# Mutations in an antibody Fv against a DUF2642 domain-containing protein

The target is a DUF2642 domain-containing protein from Bacillaceae.

Target sequence: MTYSFLEEETIYNAMETNSSVSFYVFDHLALGETIITGKTIFIDYNNKHFRLVKDTTEEILYLPFSMISKITK

Starting Fv, numbered sequentially along each chain: VH: QVQLVQSGAEVKKPGASVKVSCRASGYIPKRFQIHWVRQAPGQGLEWMGWSRLKSGTANYTQKFQGRVTLTTDTSINTAYMELSRLRPDDTAVYYCARMNDDIPGPPYLDPWGQGTLVTVSS VL: QSVLTQPPSASGSPGQSVTISCTGTSNYIGDGYVVSWYQHHPGKAPKLMIYEDSKRPSGVPDRFSGSKSGNTASLTVSGLQAEDEADYYCNSYLYLNTYVFGGGTKLTVL

The two are predicted to dock like this:
């Protein structure tokens, strides 16, 4: 809840500056964290998700705020 | 708006390969992703992988890694799914579908191709 | 064998309602996962009926509704009609642009 406001602001700032950042995503399938690096191109506030273009593959992901544990860079 | 048309039915022997085509028409953005899903007789839908039409970048489920190859021909906006070392249990209808990534909401599969029946028997 | 479990069959009479469940093994349906439902008539392409857990695409009648609670998604078909007889698959978007389908439910209209 309150941590989602901080993460949303960080995601917004990365999008506004067209910055590549790393997202630590808790992967329930692997029972661990996965690191995804890319640029945010859209924030879906109503669904608490954002669209990320991966640096490595340029695929567009739809990531939930709730699975983000850490943001670096 | 976007339409996907697949190649016709194929009959193959075990050990052979099959290559199914999926031609896209309409507006084709740079990141257009084609997903492949199959349905064996009496079975449910099974997701296989995807490729990006304009670049050929591909990703597969672990089950199909090593037997499936996803390629593209950008000059005719066509994606291909080739499955090698065919077994009788590869008999299925193979569908291509677009992952809708143009909408702000979540991605989903729409539209779908009409399906291609591949029969593997001796 | 699918990580999303659906009943293999469901039935109802014309005009009645039927609910088809889709339950994930611990975490495929809950928060962070997005559910869609597909209708599949034999010999035709699958058709998107519900996306984003509960939204209907244009052209899908409002008698089709989706919901999600905990680790279970549900598709409800009200006012059953003969053409609703089909296979129904739940589908979960895994945030890495991969998908998993449920085993499917054959809906029979009696």

All structures and effects on binding are computed, not measured.

## CDR loops along the target's strands

Trial 1 applies VH P104W/VL N97R to the starting design, the first incumbent. VH Pro104 rests against target Phe42, while VL Asn97 touches target Leu61 and hydrogen-bonds to Glu59 and the Ile60 backbone. If these mutations are made, binding is predicted to be far poorer. The variant cannot be placed reliably on the target, so its contacts are unknown. Either larger side chain may be hard to accommodate.

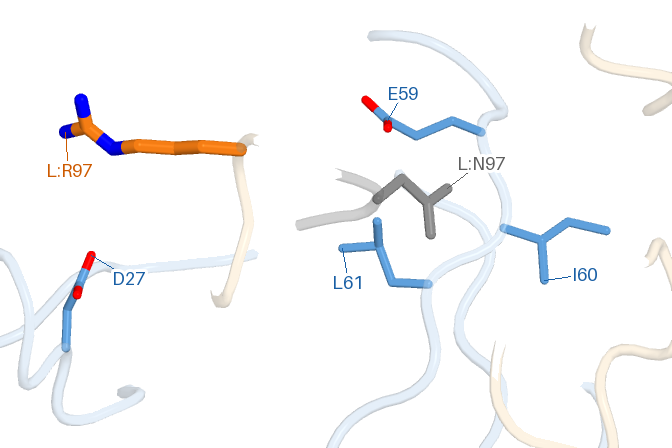
VL N97R is overlaid on the starting pose, with the old side chain gray, the new one orange, and target Asp27, Glu59, Ile60 and Leu61 blue. Each close-up shows one of several predicted models, with close polar atoms joined by dashes; the description keeps to bonds found in a majority of the models.

Trial 2 changes the binder by VH R31Y/R52G. Both arginines hydrogen-bond to the target's Glu58 backbone; VH Arg31 also touches target Ile60, and VH Arg52 bonds to the target's Thr57 backbone. What follows is a predicted enhancement of binding, and the variant becomes the incumbent. VH Tyr31 lies against target Val53, Glu58 and Ile60, while the glycine makes no lasting contact. Broader packing or removal of a bulky arginine could be responsible.

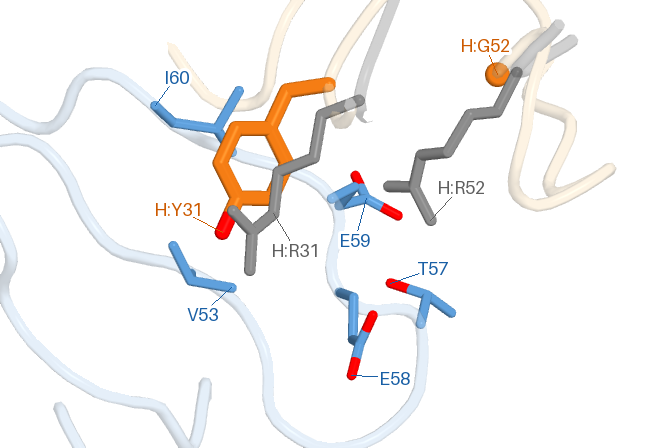
VH R31Y/R52G is shown with target Val53, Thr57, Glu58, Glu59 and Ile60.

Trial 3 tests VH Y31W/VL N97W. The tyrosine covers target Val53, Glu58 and Ile60, and the asparagine meets Leu61 and bonds to the Ile60 backbone. Relative to the incumbent, the pair makes the Fv a far poorer predicted binder and is dropped. No dependable complex emerges. Both large replacements at VL 97 have now accompanied this result, suggesting limited room, although neither is tested alone.

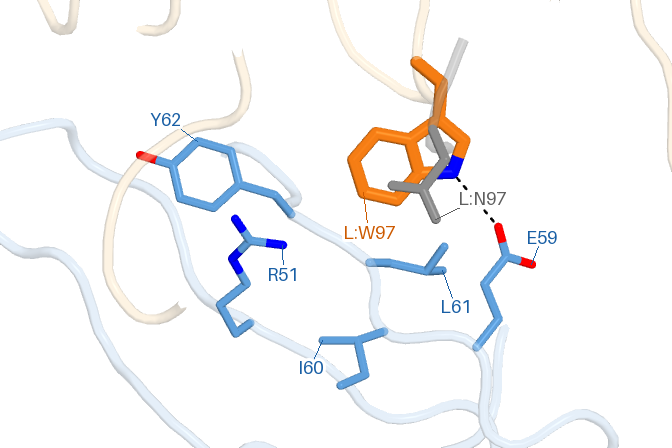
VL N97W is shown with target Arg51, Glu59, Ile60, Leu61 and Tyr62.

Trial 4 introduces VH P104L/VL Y93G. The proline contacts target Phe42, and the tyrosine lies against target Tyr62 and hydrogen-bonds to its backbone. Once both are replaced, the Fv is expected to grip more loosely than the incumbent, which stays. VH Leu104 still reaches target Phe42 and bonds through its backbone to Arg51, and VH Gln33 and Ser55 gain bonds to target Glu59. However, VL Gly93 and VH Pro106 no longer touch target Tyr62, a loss that may outweigh those gains.

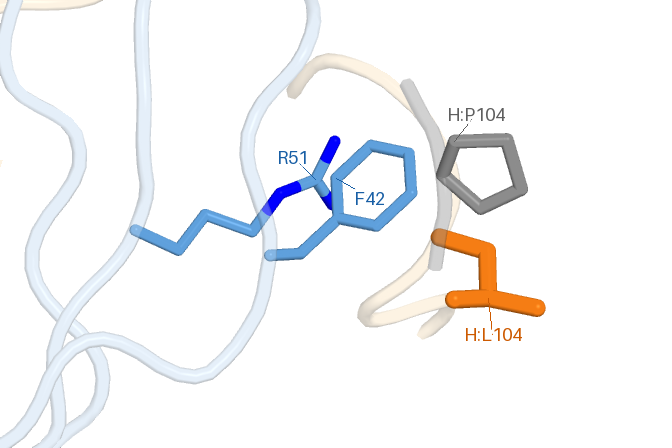
VH P104L is shown with target Phe42 and Arg51.

Trial 5 makes VH T57V/VL Y93I. VH Thr57 touches the target's own Thr57, and VL Tyr93 has its packing and hydrogen bond with target Tyr62. The modelled interaction gains strength over the incumbent, and both mutations are carried forward. The valine reaches target Glu59 as well as Thr57, and the isoleucine stays against target Tyr62 without the bond. VH Gln33 gains bonds to target Glu59 and Ile60, and VH Trp50 meets target Leu61. Nonpolar contact thus appears sufficient at VL 93.

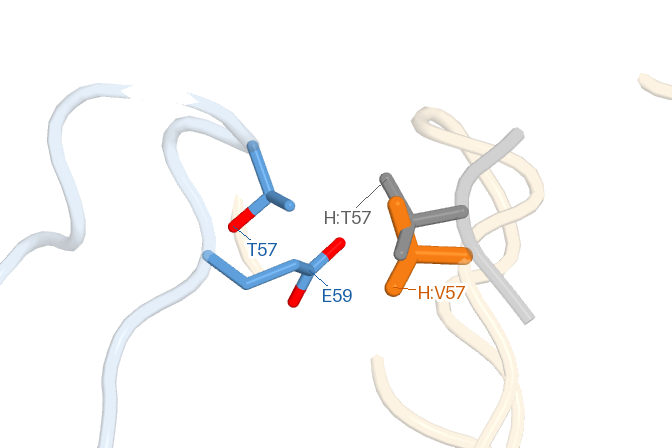
VH T57V is shown with target Thr57 and Glu59.

## The surface around target Pro64 and Met67

Trial 6 examines VH S55P/VL Y95F. The serine touches and hydrogen-bonds to target Glu59; the tyrosine contacts target Val25, Asp27 and Met67, bonding to Asp27. For this variant, the interface is predicted to bind far worse, and the incumbent stands. The phenylalanine loses that bond but adds target Ile36 and Leu63, while the proline has no steady partner. Proline may also distort CDR-H2, since VH Trp50 and Val57 lose contacts too.

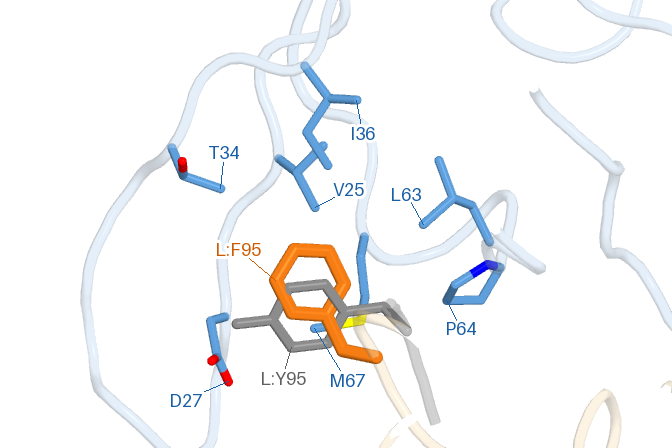
VL Y95F is shown with target Val25, Asp27, Ile36, Leu63 and Met67.

Trial 7 is the single mutation VL Y33H, at a tyrosine lying against target Pro64 and Met67. If it is made, binding is predicted to be better, and the variant becomes the incumbent. The histidine keeps only the Pro64 contact. Elsewhere, VH Ile103 meets target Arg51 and VH Val57 leaves target Glu59. The gain belongs to this mutation, but the contacts do not clearly explain it; a smaller ring may simply fit more easily.

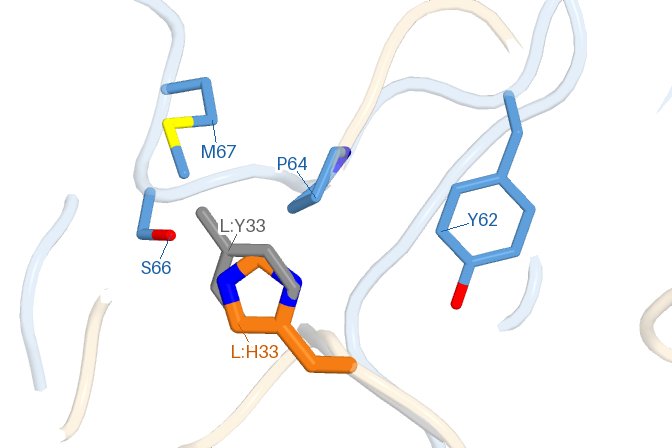
VL Y33H is shown with target Tyr62, Pro64, Ser66 and Met67.

Trial 8 changes the binder by VL G32Y/L96A. Both original residues hydrogen-bond through their backbones to target Tyr62, and the leucine also nestles among target Ile36, Leu61 and Leu63. A large predicted impairment follows, and neither mutation is kept. VL Tyr32 exchanges its bond for contacts with target Tyr3, Lys48 and Ser66, while VL Ala96 retains only its backbone bond. Lost hydrophobic packing and added bulk in CDR-L1 are both plausible causes.

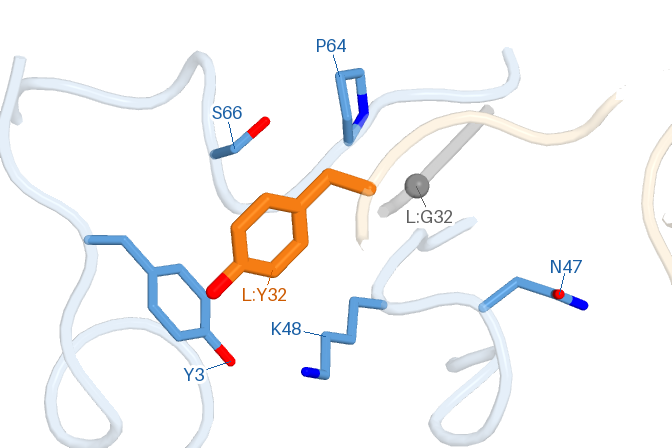
VL G32Y is shown with target Tyr3, Asn47, Lys48, Pro64 and Ser66.

Trial 9 tests VH Y31R/VL Y95V. Here VH Tyr31 touches only target Ile60, while VL Tyr95 bonds to target Asp27 and contacts Leu29, Pro64 and Met67. Relative to the incumbent, the pair makes the Fv a better predicted binder and is adopted. The restored arginine regains its bond to the target's Glu58 backbone, and the valine sits among target Val25, His28, Pro64 and Met67. VH Lys30 forms a salt bridge with target Glu58, and framework residues VH Trp47 and Thr61 reach target Leu29. The compact valine may let that target loop settle closer, though its share is not isolated.

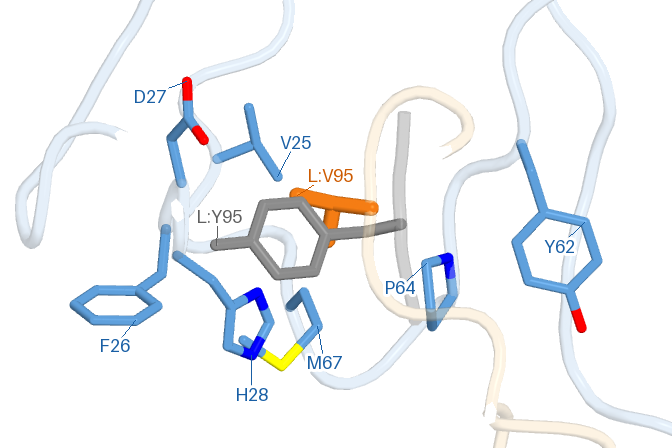
VL Y95V is shown with target Val25, Asp27, His28, Pro64 and Met67.

## Target Tyr62 and the loops at His28 and Asn47

Trial 10 introduces VL N27L/D53N. The asparagine touches target Met67 and bonds through its backbone to His28; the aspartate has no persistent contact. Once mutated, the Fv is expected to grip about as tightly as the incumbent, which is retained. VL Leu27 keeps those interactions and adds packing against target Phe26 and His28, while VL Asn53 only grazes target Asn47. Loss of the VH Lys30 salt bridge may offset any benefit.

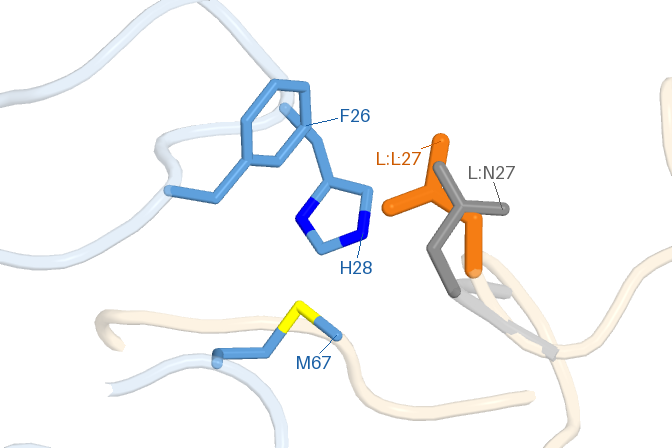
VL N27L is shown with target Phe26, His28 and Met67.

Trial 11 makes VL I93W alone, replacing the isoleucine that leans on target Tyr62. The modelled interaction loses much strength against the incumbent, and the mutation is discarded. Tryptophan reaches target His49 and Arg51 besides Tyr62, but VL Leu96 loses target Leu63 and the VH Lys30 salt bridge disappears. The large indole probably makes its extra contacts at the expense of the surrounding fit.

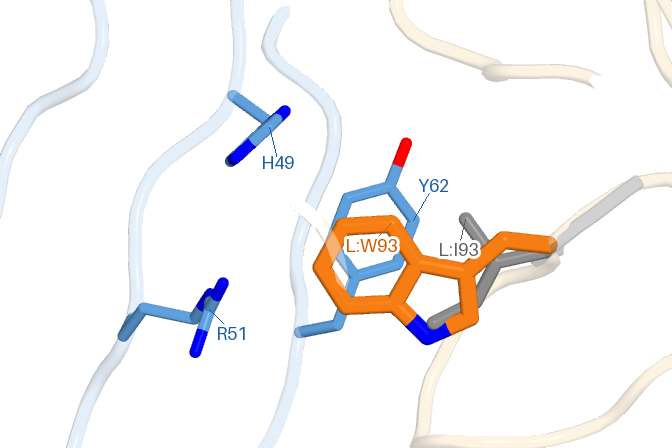
VL I93W is shown with target His49, Arg51 and Tyr62.

Trial 12 examines VH P106S/VL N27D. The proline just brushes target Arg51, and the asparagine contacts target Met67 and bonds to His28. For this variant, the interface is predicted to bind about the same, so the incumbent remains. The serine hydrogen-bonds to target His49 and the aspartate preserves the asparagine's contacts, while VL Val95 loses target His28. VL 27 may tolerate substitution because its hydrogen bond uses the main chain.

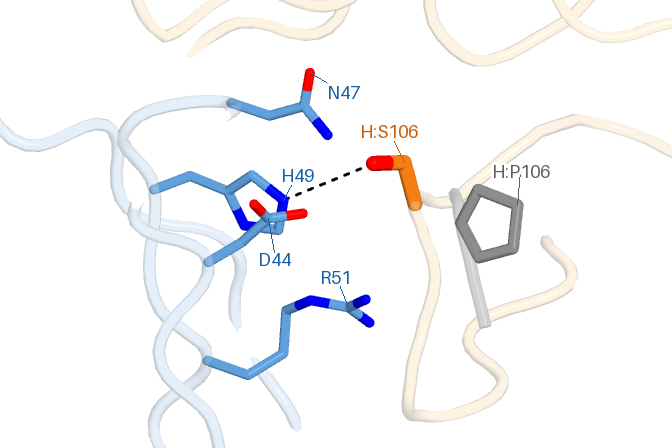
VH P106S is shown with target Asp44, Asn47, His49 and Arg51.

Trial 13 combines VH D101E/VL G32Q. The aspartate lightly touches target Arg51 and Ile60, and the glycine backbone bonds to target Tyr62. If both mutations are made, binding is predicted to be far poorer, and they are set aside. VH Glu101 brings its negative charge near target Glu59, while VL Gln32 touches target Ser66 and loses the Tyr62 bond. Charge repulsion, a displaced CDR-L1 backbone or both could account for the result.

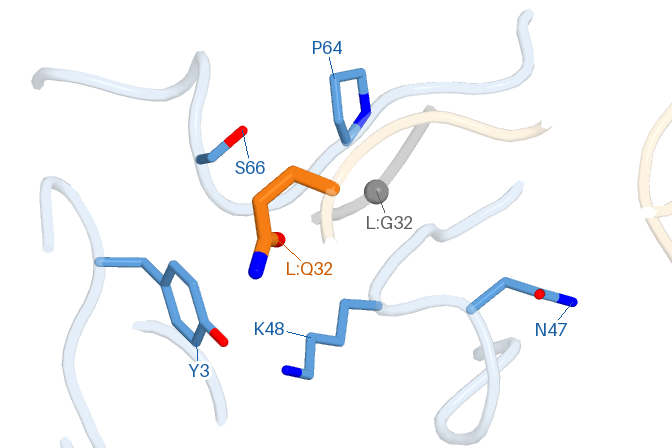
VL G32Q is shown with target Tyr3, Asn47, Lys48, Pro64 and Ser66.

Trial 14 changes the binder by VL L94T/V95T. Both original side chains contact target His28, and the valine also meets Val25, Pro64 and Met67. The computed consequence is a large impairment, leaving the incumbent in place. VL Thr94 makes no stable contact, and VL Thr95 keeps only target Met67. Threonine resembles valine in shape, so its hydroxyl may suit this largely nonpolar patch badly, although losing the leucine could matter as much.

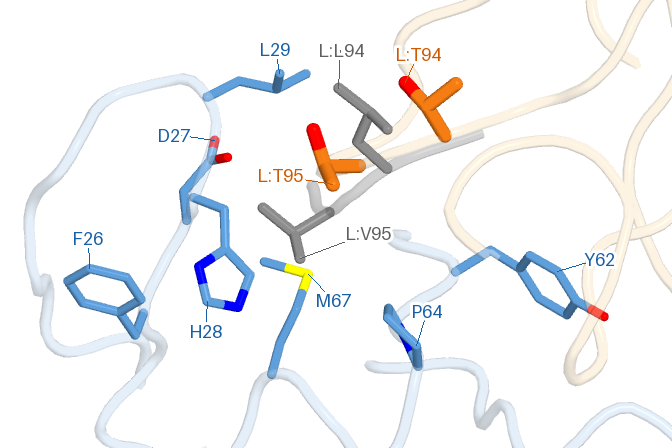
VL L94T/V95T is shown with target His28, Leu29, Pro64 and Met67.

## Contacts from target Glu58 to Met67

Trial 15 tests VH R31T, at the arginine that touches target Ile60 and bonds to the Glu58 backbone. Relative to the incumbent, it makes the Fv a roughly equivalent predicted binder and is not adopted. Threonine keeps the Ile60 contact without the hydrogen bond, suggesting that this bond contributes little overall.

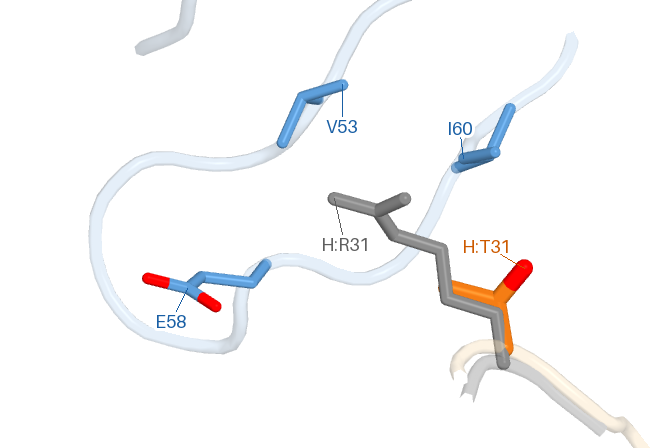
VH R31T is shown with target Val53, Glu58 and Ile60.

Trial 16 introduces VL H33F/I93Y. The histidine now contacts target Pro64 and Met67, and the isoleucine contacts Tyr62. Once both are replaced, the Fv is expected to grip far more loosely than the incumbent, which stays. The phenylalanine trades target Pro64 for His28, and the tyrosine recovers its bond to the target's Tyr62 backbone. VH Gln33 and Ser55 both lose their bonds to target Glu59, so the larger VL rings may shift the target against VH.

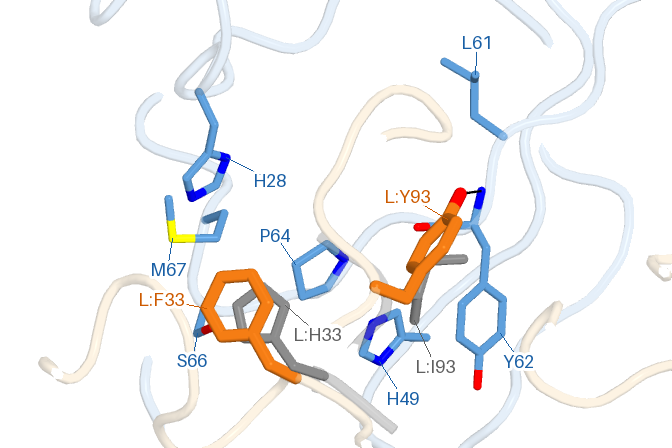
VL H33F/I93Y is shown with target His28, Tyr62, Pro64 and Met67.

Trial 17 makes VL G32S/V95P. The glycine backbone bonds to target Tyr62, and the valine lies among target Val25, His28, Pro64 and Met67. The modelled interaction loses much strength against the incumbent, and the pair is dropped. Proline preserves the valine's contacts, whereas serine bonds to target Ser66 instead of Tyr62. Every replacement of VL Gly32 loses that backbone bond, which casts suspicion on the serine, but proline could also strain CDR-L3.

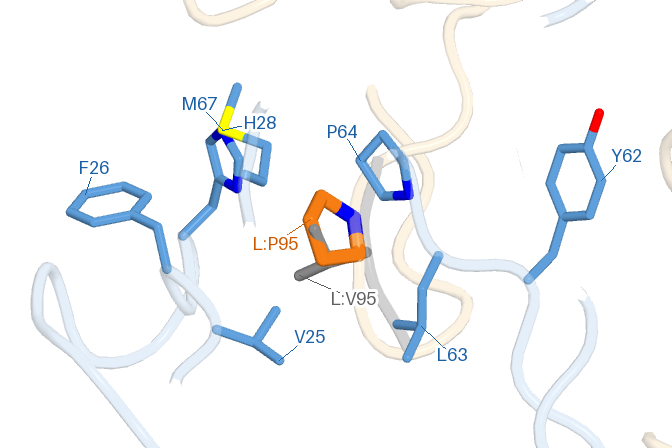
VL V95P is shown with target Val25, His28, Pro64 and Met67.

Trial 18 examines VH D101I/VL E52T. The aspartate skims target Arg51 and Ile60; the glutamate touches and hydrogen-bonds to target Asn47, close to the like charge of Asp44. For this variant, the interface is predicted to bind far worse, and the incumbent is kept. VH Ile101 contacts target Ile60 and bonds through its backbone to Arg51, but VL Thr52 scarcely reaches target Asn47, and VH Ile103 leaves target Ile41 and Phe42. These losses may outweigh any relief of repulsion.

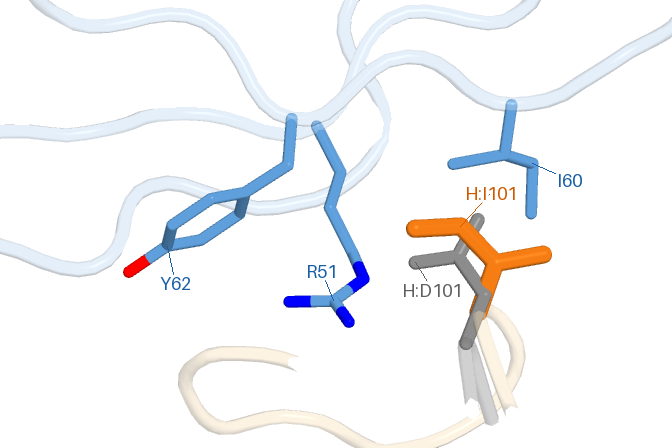
VH D101I is shown with target Arg51, Ile60 and Tyr62.

## The interface as a whole

The best design is the incumbent from trial 9, carrying VH R52G/T57V and VL Y33H/Y93I/Y95V, with VH 31 back at arginine. It is predicted to bind far better than the starting Fv, and its interface is modelled with confidence.

Final Fv: VH: QVQLVQSGAEVKKPGASVKVSCRASGYIPKRFQIHWVRQAPGQGLEWMGWSGLKSGVANYTQKFQGRVTLTTDTSINTAYMELSRLRPDDTAVYYCARMNDDIPGPPYLDPWGQGTLVTVSS VL: QSVLTQPPSASGSPGQSVTISCTGTSNYIGDGHVVSWYQHHPGKAPKLMIYEDSKRPSGVPDRFSGSKSGNTASLTVSGLQAEDEADYYCNSILVLNTYVFGGGTKLTVL

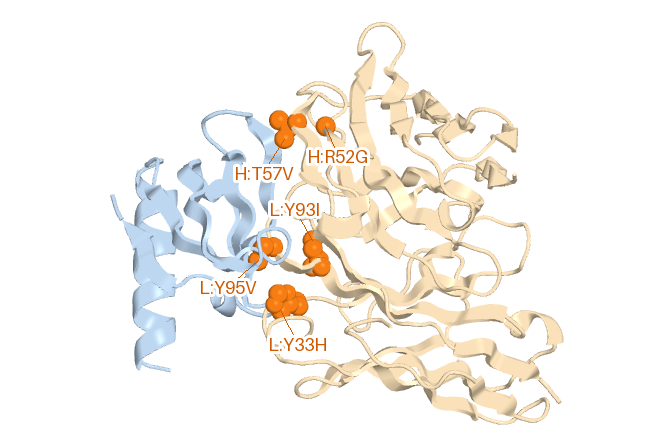
The final complex is shown with the target pale blue, the binder pale orange and side chains that differ from the start as orange spheres.

The predictions favor a binder that combines hydrogen bonds along the target strand from Glu58 to Tyr62 with compact nonpolar packing beside it. In CDR-L3, this means VL Ile93 against target Tyr62, VL Leu94 against target His28, VL Val95 by target Val25, Pro64 and Met67, and VL Leu96 among target Ile36, Leu61 and Leu63. Polar VL Asn97 bonds to the strand's backbone. In CDR-L1, they favor glycine at VL 32 and histidine over tyrosine at VL 33.

On the VH side, the favored design offers polar Gln33 and Ser55 to target Glu59, positive Lys30 to target Glu58, and nonpolar Ile103 and Pro104 to target Phe42. VH 31, VH 106, VL 27 and VL 53 appear tolerant of the substitutions tried.

The predictions most directly disfavor tryptophan at VL 93. With less certainty, because the mutations come in pairs, they also disfavor bulk at VL 32 or 97, truncation at VL 93 or 96, threonine at VL 94 and 95, proline at VH 55, and replacing VH Asp101 or VL Glu52. Across the trials, predicted binding seems to depend more on how a side chain preserves the surrounding fit than on how much of the target it touches.